# Fitting a helical minibinder to the ethanolamine ammonia-lyase small subunit

How do you cover exposed hydrophobic side chains when charged ones sit right beside them? That is the problem at this site on the ethanolamine ammonia-lyase small subunit from Hyphomicrobiales, where leucines and aromatic rings are interspersed with arginines across helices and loops. Burying a nonpolar surface pays, but stripping water from a neighbouring charge costs.

Target sequence: MSDPYADPWVFLREKTPARIALGRCGDGLPTARLLEFQRDHARARDAVHAALDSEKLCSELDPLKPIIVQSQARDRALYLQRPDLGRRLDEASREKLREGFYDISLVLADGLSALAVQSQAARLGALIEKRLPLRFAPPVIALQARVALGDEIASALGARLVIVLIGERPGLSAADSLGAYITFAPVPGKTTDAQRNCISNIRPGGLSLEEAARRIGAIASYALHLQGTGTMLKEDAALNALAPPEAMKER

Starting binder, 68 residues: HEEEFFRRFEEILEALRRSRSAFDVDEVADEFIRFVKEAERRGLSEEAIERMIERFKRVSDRVHRALL

None of these binders was made or tested; the structures and binding effects are all predictions. Each step mutates the parent sequence, meaning the best binder so far.

## Step 1: F9→Y, D61→H, L68→T

Binder F9 grazes target W9. D61, in helix 3, touches target P170 and hydrogen-bonds to the target G171 backbone, while the terminal L68 rests against target L112, I166 and Y181. From what the model says, these mutations likely diminish binding, so the parent stays.

The binder shifts, Y9 finds no steady partner, and H61 loses the hydrogen bond. T68 keeps a backbone bond to target V147 but leaves target L112. Any of these losses could contribute.

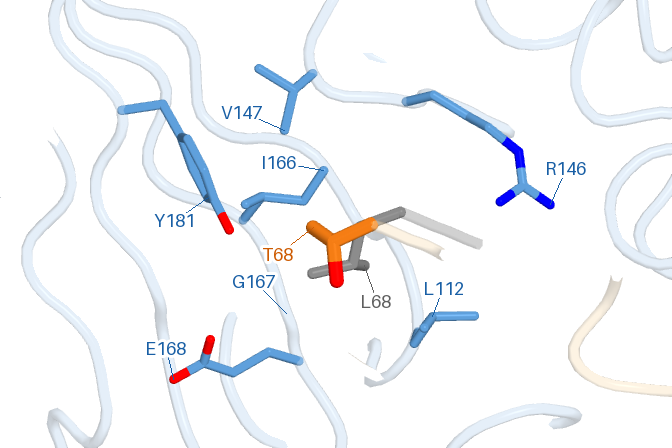
L68→T near target L112, V147, I166 and Y181, with the old side chain gray, the new one orange and target residues blue. Throughout, dashed lines are the polar contacts of just the one model drawn; the discussion ignores those that don't recur across predictions.

## Step 2: S21→K, A29→K, E46→R

Binder loop residue S21 brushes target L80, A29 in helix 2 meets target H41, and E46 in helix 3 meets target T31. In the prediction, this set greatly weakens binding to the target and is dropped.

The model cannot place the variant reliably. Added positive charge may suit this arginine-bearing surface poorly, or lysine may be too large at position 29.

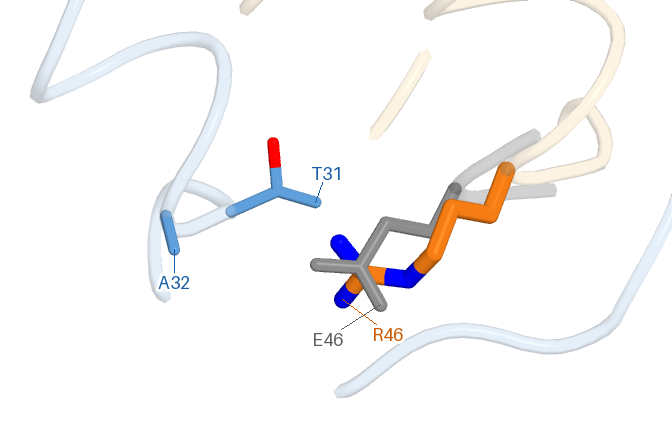
E46→R beside target T31 and A32, with the variant overlaid on the parent's pose.

## Step 3: V25→Y, A66→R, L67→P

Binder V25 contacts target L172. At the end of helix 3, A66 skims target R87 and the L67 backbone hydrogen-bonds to target R146. These mutations probably impair predicted binding severely, and the parent stands.

In a shifted pose, Y25 makes only glancing contacts, R66 has no steady ones, and P67 trades the hydrogen bond for contact with target Y181. Proline may distort the helix end, though the bulky tyrosine could also displace the binder.

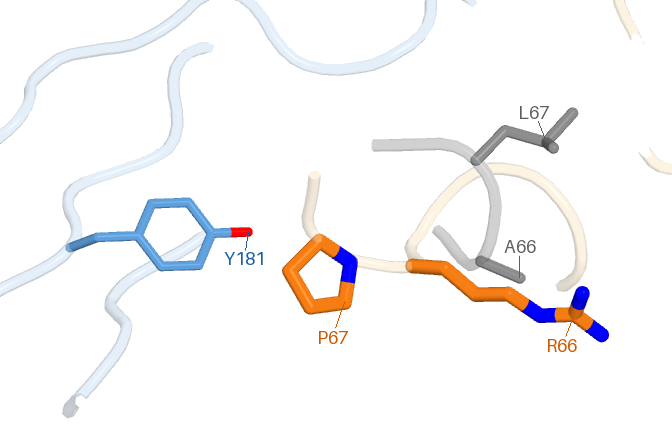
L67→P and A66→R with target Y181, the old binder overlaid on the new pose.

## Step 4: S21→N, D26→F

Binder S21 lightly touches target L80, while D26 in helix 2 lies against target R45 and forms a salt bridge with target R169. The model suggests that the pair likely enhances binding, and it becomes the parent sequence.

The pose shifts, and F26 spreads over target H41, A44, R45 and V48. N21 hydrogen-bonds to the target Q81 backbone, and binder A22 and D30 gain hydrogen bonds too. Ring burial and these polar contacts plausibly outweigh the lost salt bridge.

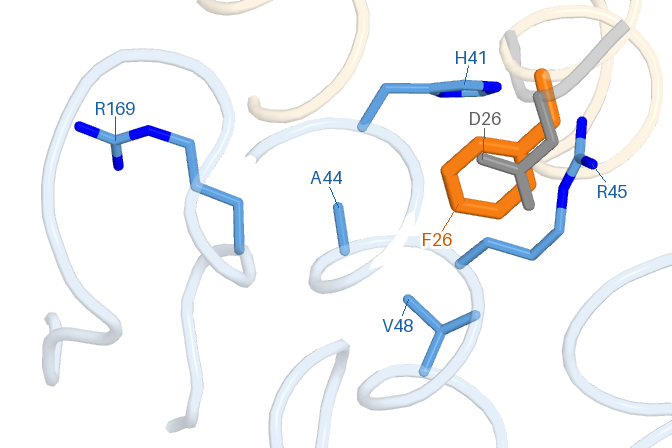
D26→F among target H41, A44, R45, V48 and R169.

## Step 5: D30→G, L67→K

Binder D30 hydrogen-bonds to target H41 and pairs with target R45, and the L67 backbone engages target R146. As computed, the change sharply weakens binding and is discarded.

No trustworthy pose emerges. Glycine removes the carboxylate and tends to destabilize helices, while lysine brings positive charge near a target arginine, so either could be responsible.

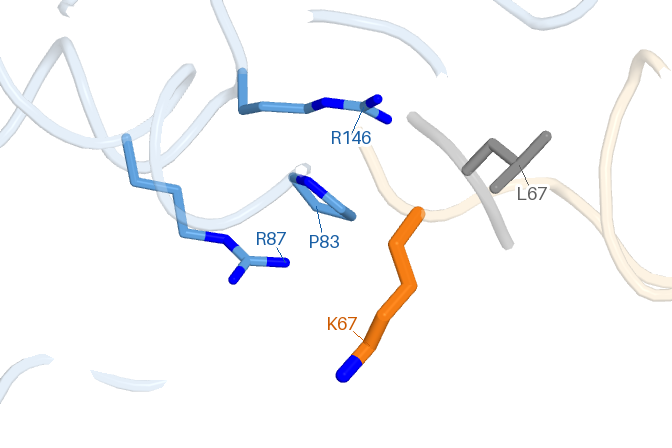
L67→K with target P83, R87 and R146.

## Step 6: E50→D, I53→T

In binder helix 3, E50 just reaches target R33, and I53 lies against target R33 and F37. The pair probably impairs modelled binding by a wide margin, leaving the parent in place.

D50 gains a salt bridge to target R33, but T53 retains only target F37. Lost hydrophobic contact and two poorer helix formers may cost more than the bridge returns.

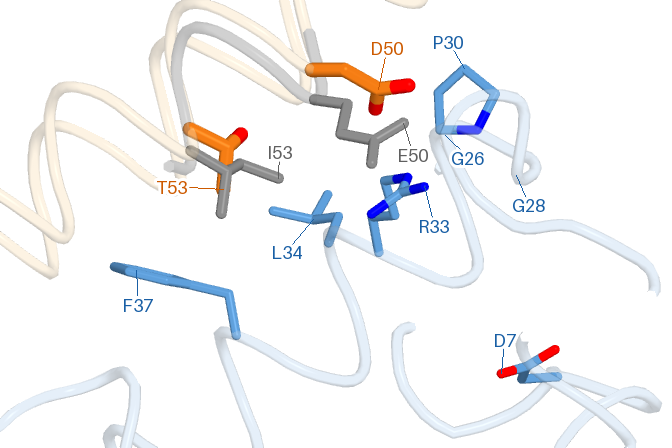
E50→D and I53→T near target R33, L34 and F37.

## Step 7: E46→K, E50→D, I53→T

The same pair, facing target R33 and F37, now comes with a mutation at binder E46, which touches target T31. Going by the model, the trio likely diminishes binding greatly and is not kept.

The binder shifts, K46 still touches target T31, and D50 bonds to both target T31 and R33. Binder E40 loses a hydrogen bond to target T31. The shared mutations at 50 and 53 are the simplest explanation.

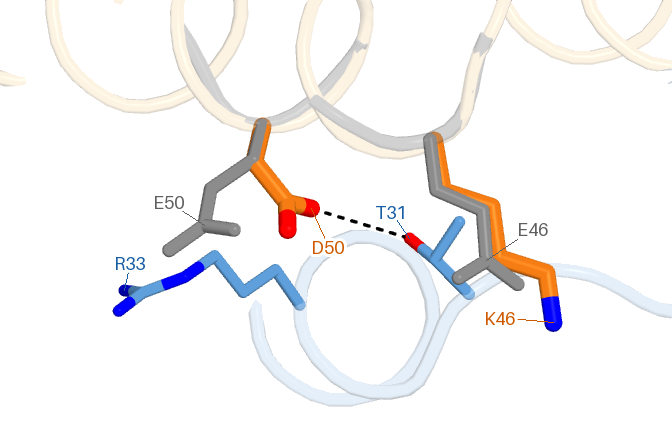
E46→K and E50→D with target T31 and R33, the old binder overlaid on the new pose.

## Step 8: K57→N, D61→H, L67→Q

Binder K57 contacts target F37, L172 and S173, close to the like charge of target R33. D61 hydrogen-bonds to target S173, and the L67 backbone to target R146. The set leaves predicted binding about unchanged, so the parent remains.

After a shift in pose, N57 still touches target F37 and L172, H61 only grazes target R169, and the Q67 backbone bonds to target R87 and R146. Reduced repulsion and the added bond may offset the one lost at 61.

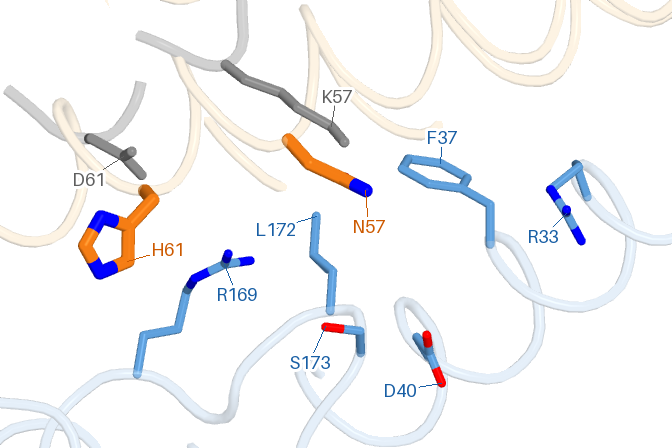
K57→N and D61→H near target R33, F37, R169, L172 and S173.

## Step 9: F23→V, A29→G, S60→M

Binder F23 sits on target L80 and Q81, A29 meets target H41, and S60 hardly reaches target L172. These mutations probably improve computed binding, and all three carry forward.

V23 keeps both partners, G29 makes only light contact, and M60 settles against target L172. The binder F26 backbone gains hydrogen bonds to target H41 and R45. Methionine may fill a gap while the smaller residues let helix 2 seat more closely, but their contributions cannot be separated.

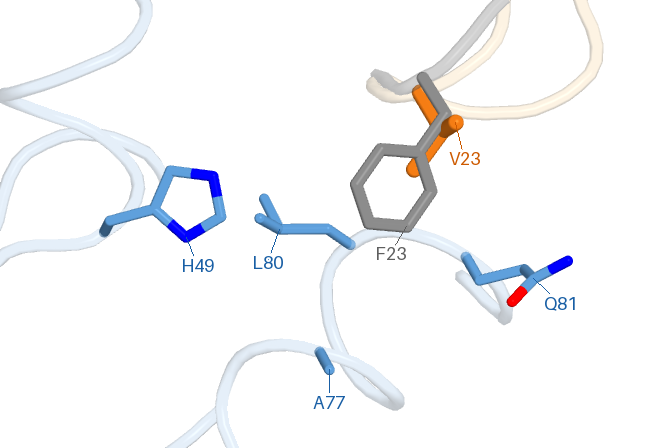
F23→V beside target H49, A77, L80 and Q81.

## Step 10: I53→V, K57→E

Binder I53 touches target R33 and F37, and K57 touches target F37 and L172. From what the model says, the pair likely has little effect on binding, and it is not adopted.

Both positions keep their partners in a shifted pose, and E57 adds a salt bridge to target R33. That bridge may barely repay its desolvation cost. Valine's apparent tolerance fits a preference for nonpolar character at 53.

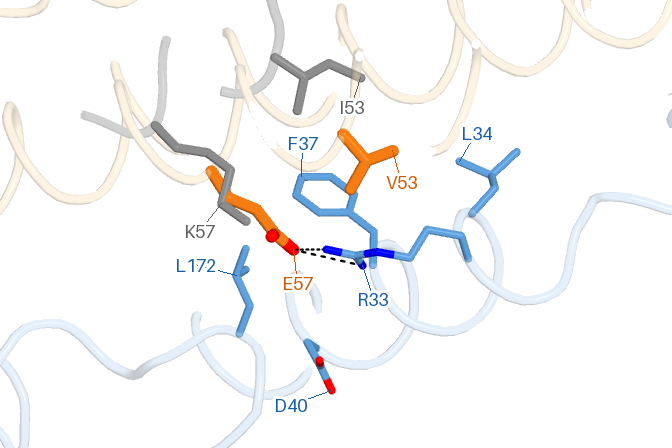
K57→E and I53→V with target R33, F37 and L172.

## Step 11: F26→L, K37→Y, H64→E

Binder F26 covers target H41, A44, R45 and V48, K37 leans on target L34, and H64 on target R169. The combination markedly weakens predicted binding, so the parent is retained.

L26 no longer reaches target A44 or V48. Y37 gains a hydrogen bond to target Q38, and E64 a salt bridge to target R169. Reduced coverage at 26 is a plausible cause, despite those polar gains.

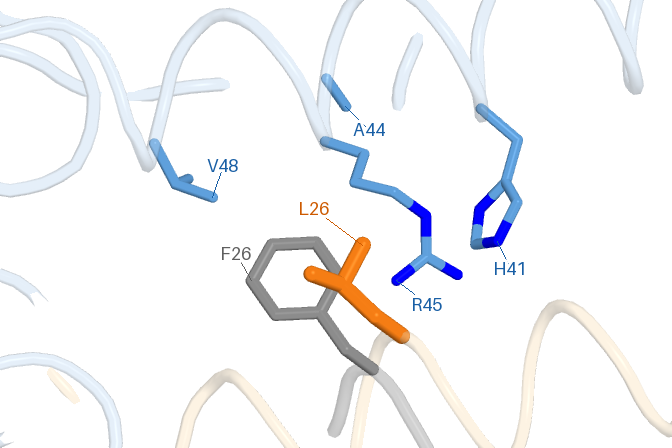
F26→L against target H41, A44, R45 and V48.

## Step 12: F56→H, K57→R, L68→Q

Binder F56 and K57 both touch target F37, while L68 contacts target L112, I166, E168 and Y181. The set probably makes no real difference to modelled binding, and the parent stays.

H56 and R57 still meet target F37, and R57 pairs with target D40. Q68 keeps only target I166 and its backbone bond to target V147. That backbone bond may matter more than the terminal side chain, or the new salt bridge may compensate.

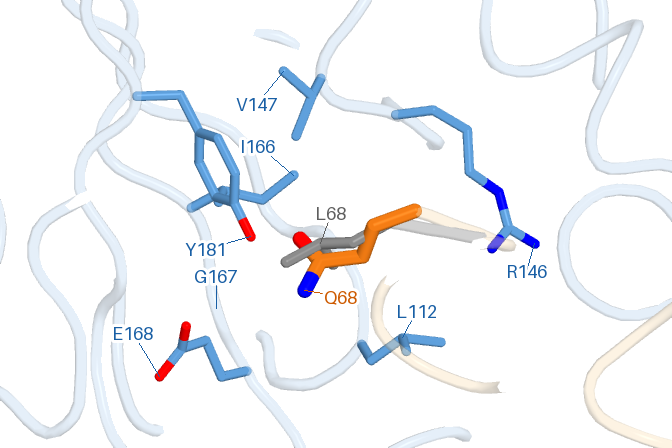
L68→Q near target L112, V147, I166, E168 and Y181.

## Step 13: F32→R, F56→L, L67→F

Binder F32 and F56 contact target F37 from separate helices, and the L67 backbone bonds to target R146. According to the model, these mutations likely diminish binding drastically, and they are dropped.

There is no dependable structure to inspect. Replacing both rings beside target F37, one with a charge, could disrupt the interface or the binder's own packing, although F67 may contribute.

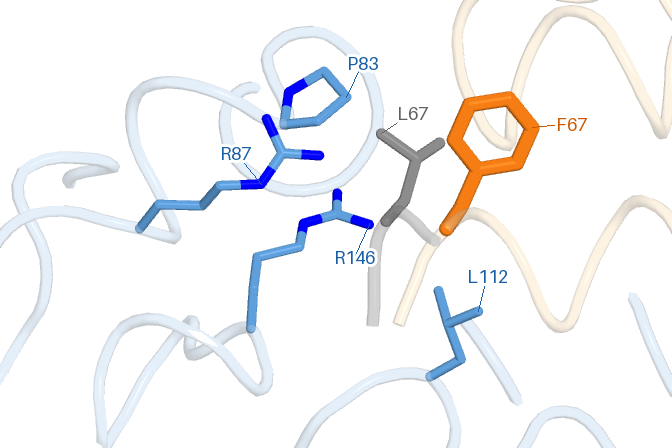
L67→F with target P83, R87, L112 and R146.

## Step 14: V23→L, F26→R, E54→L

Binder V23 touches target L80 and Q81, F26 covers the patch from target H41 to V48, and E54 has no steady partner. This set strongly weakens computed binding and is set aside.

L23 keeps the same partners and L54 still has none. R26 retains only target R45, placing like charges together. Repulsion and lost ring packing are the likeliest explanation.

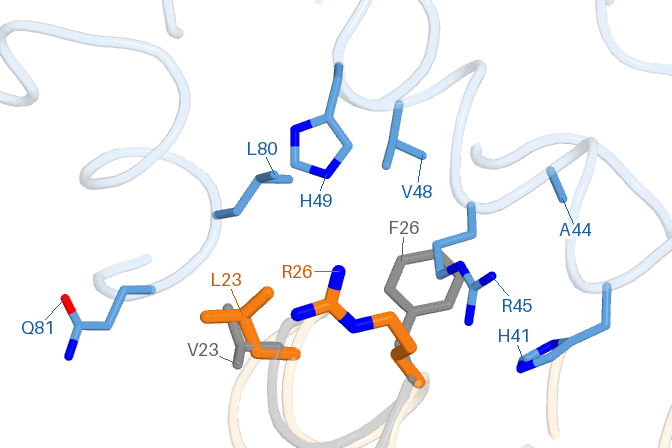
F26→R and V23→L near target H41, R45, V48, L80 and Q81.

## Step 15: D30→N, K57→A

Binder D30 bonds to target H41 and R45, and K57 lies along target F37 and L172. The pair probably impairs predicted binding, so the parent holds.

N30 keeps the hydrogen bond to target H41 but loses the salt bridge, and A57 loses target F37. Position 57 has accepted other side chains, which points toward the missing charge at 30, though alanine may also be too short.

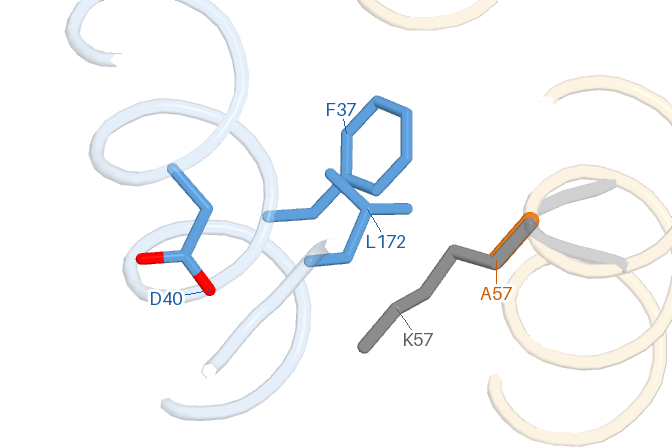
K57→A with target F37, D40 and L172.

## Step 16: V36→A, K37→F, E40→L

In binder helix 2, all three residues touch target L34, and E40 also hydrogen-bonds to target T31. The model indicates that these mutations likely enhance binding, and they are kept.

Binder F37 now covers target P30, L34, L35 and Q38. A36 keeps target L34, and L40 rests on target P30 and T31. Broader nonpolar burial seems to outweigh the lost hydrogen bonds, though no single mutation can take the credit.

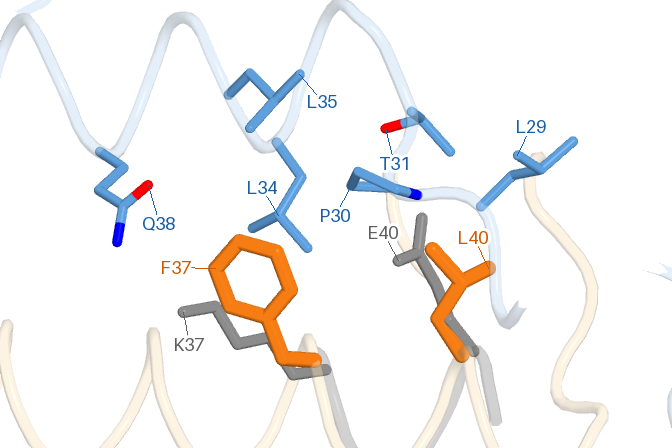
E40→L and K37→F against target P30, T31, L34, L35 and Q38.

## What this target wants from a binder

The best design combines steps 4, 9 and 16. It is predicted to bind far better than the start, with a confidently modelled interface.

Final sequence: HEEEFFRRFEEILEALRRSRNAVDVFEVGDEFIRFAFEALRRGLSEEAIERMIERFKRVMDRVHRALL

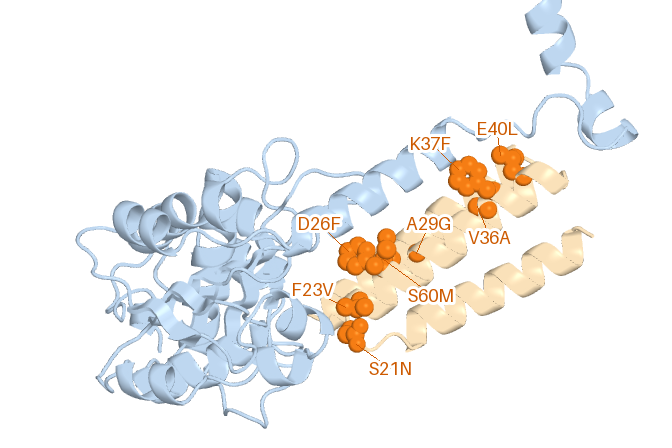
The final complex, with the target pale blue, the binder pale orange and side chains that differ from the start as orange spheres.

The predictions favor broad nonpolar contact along binder helix 2: phenylalanine at 26 over target H41, A44, R45 and V48, and phenylalanine at 37 with leucine at 40 around target P30 and L34. Between them, they favor a small residue at 29 and aspartate at 30 facing target R45. Binder N21 adds a hydrogen bond from the preceding loop.

Around target F37 and L172, the favored binder has rings at 32 and 56, a nonpolar branched residue at 53 and methionine at 60. Position 57 accepts either charge, and the tail holds target R146 and V147 through its backbone.

Because the mutations came in groups, the warnings are inferences too. The predictions argue against leucine or arginine at 26, losing the acid at 30, positive charge at 29 or 32, aspartate at 50 combined with threonine at 53, and proline, lysine or phenylalanine at 67. Above all, they favor preserving hydrophobic coverage over trading it for another salt bridge.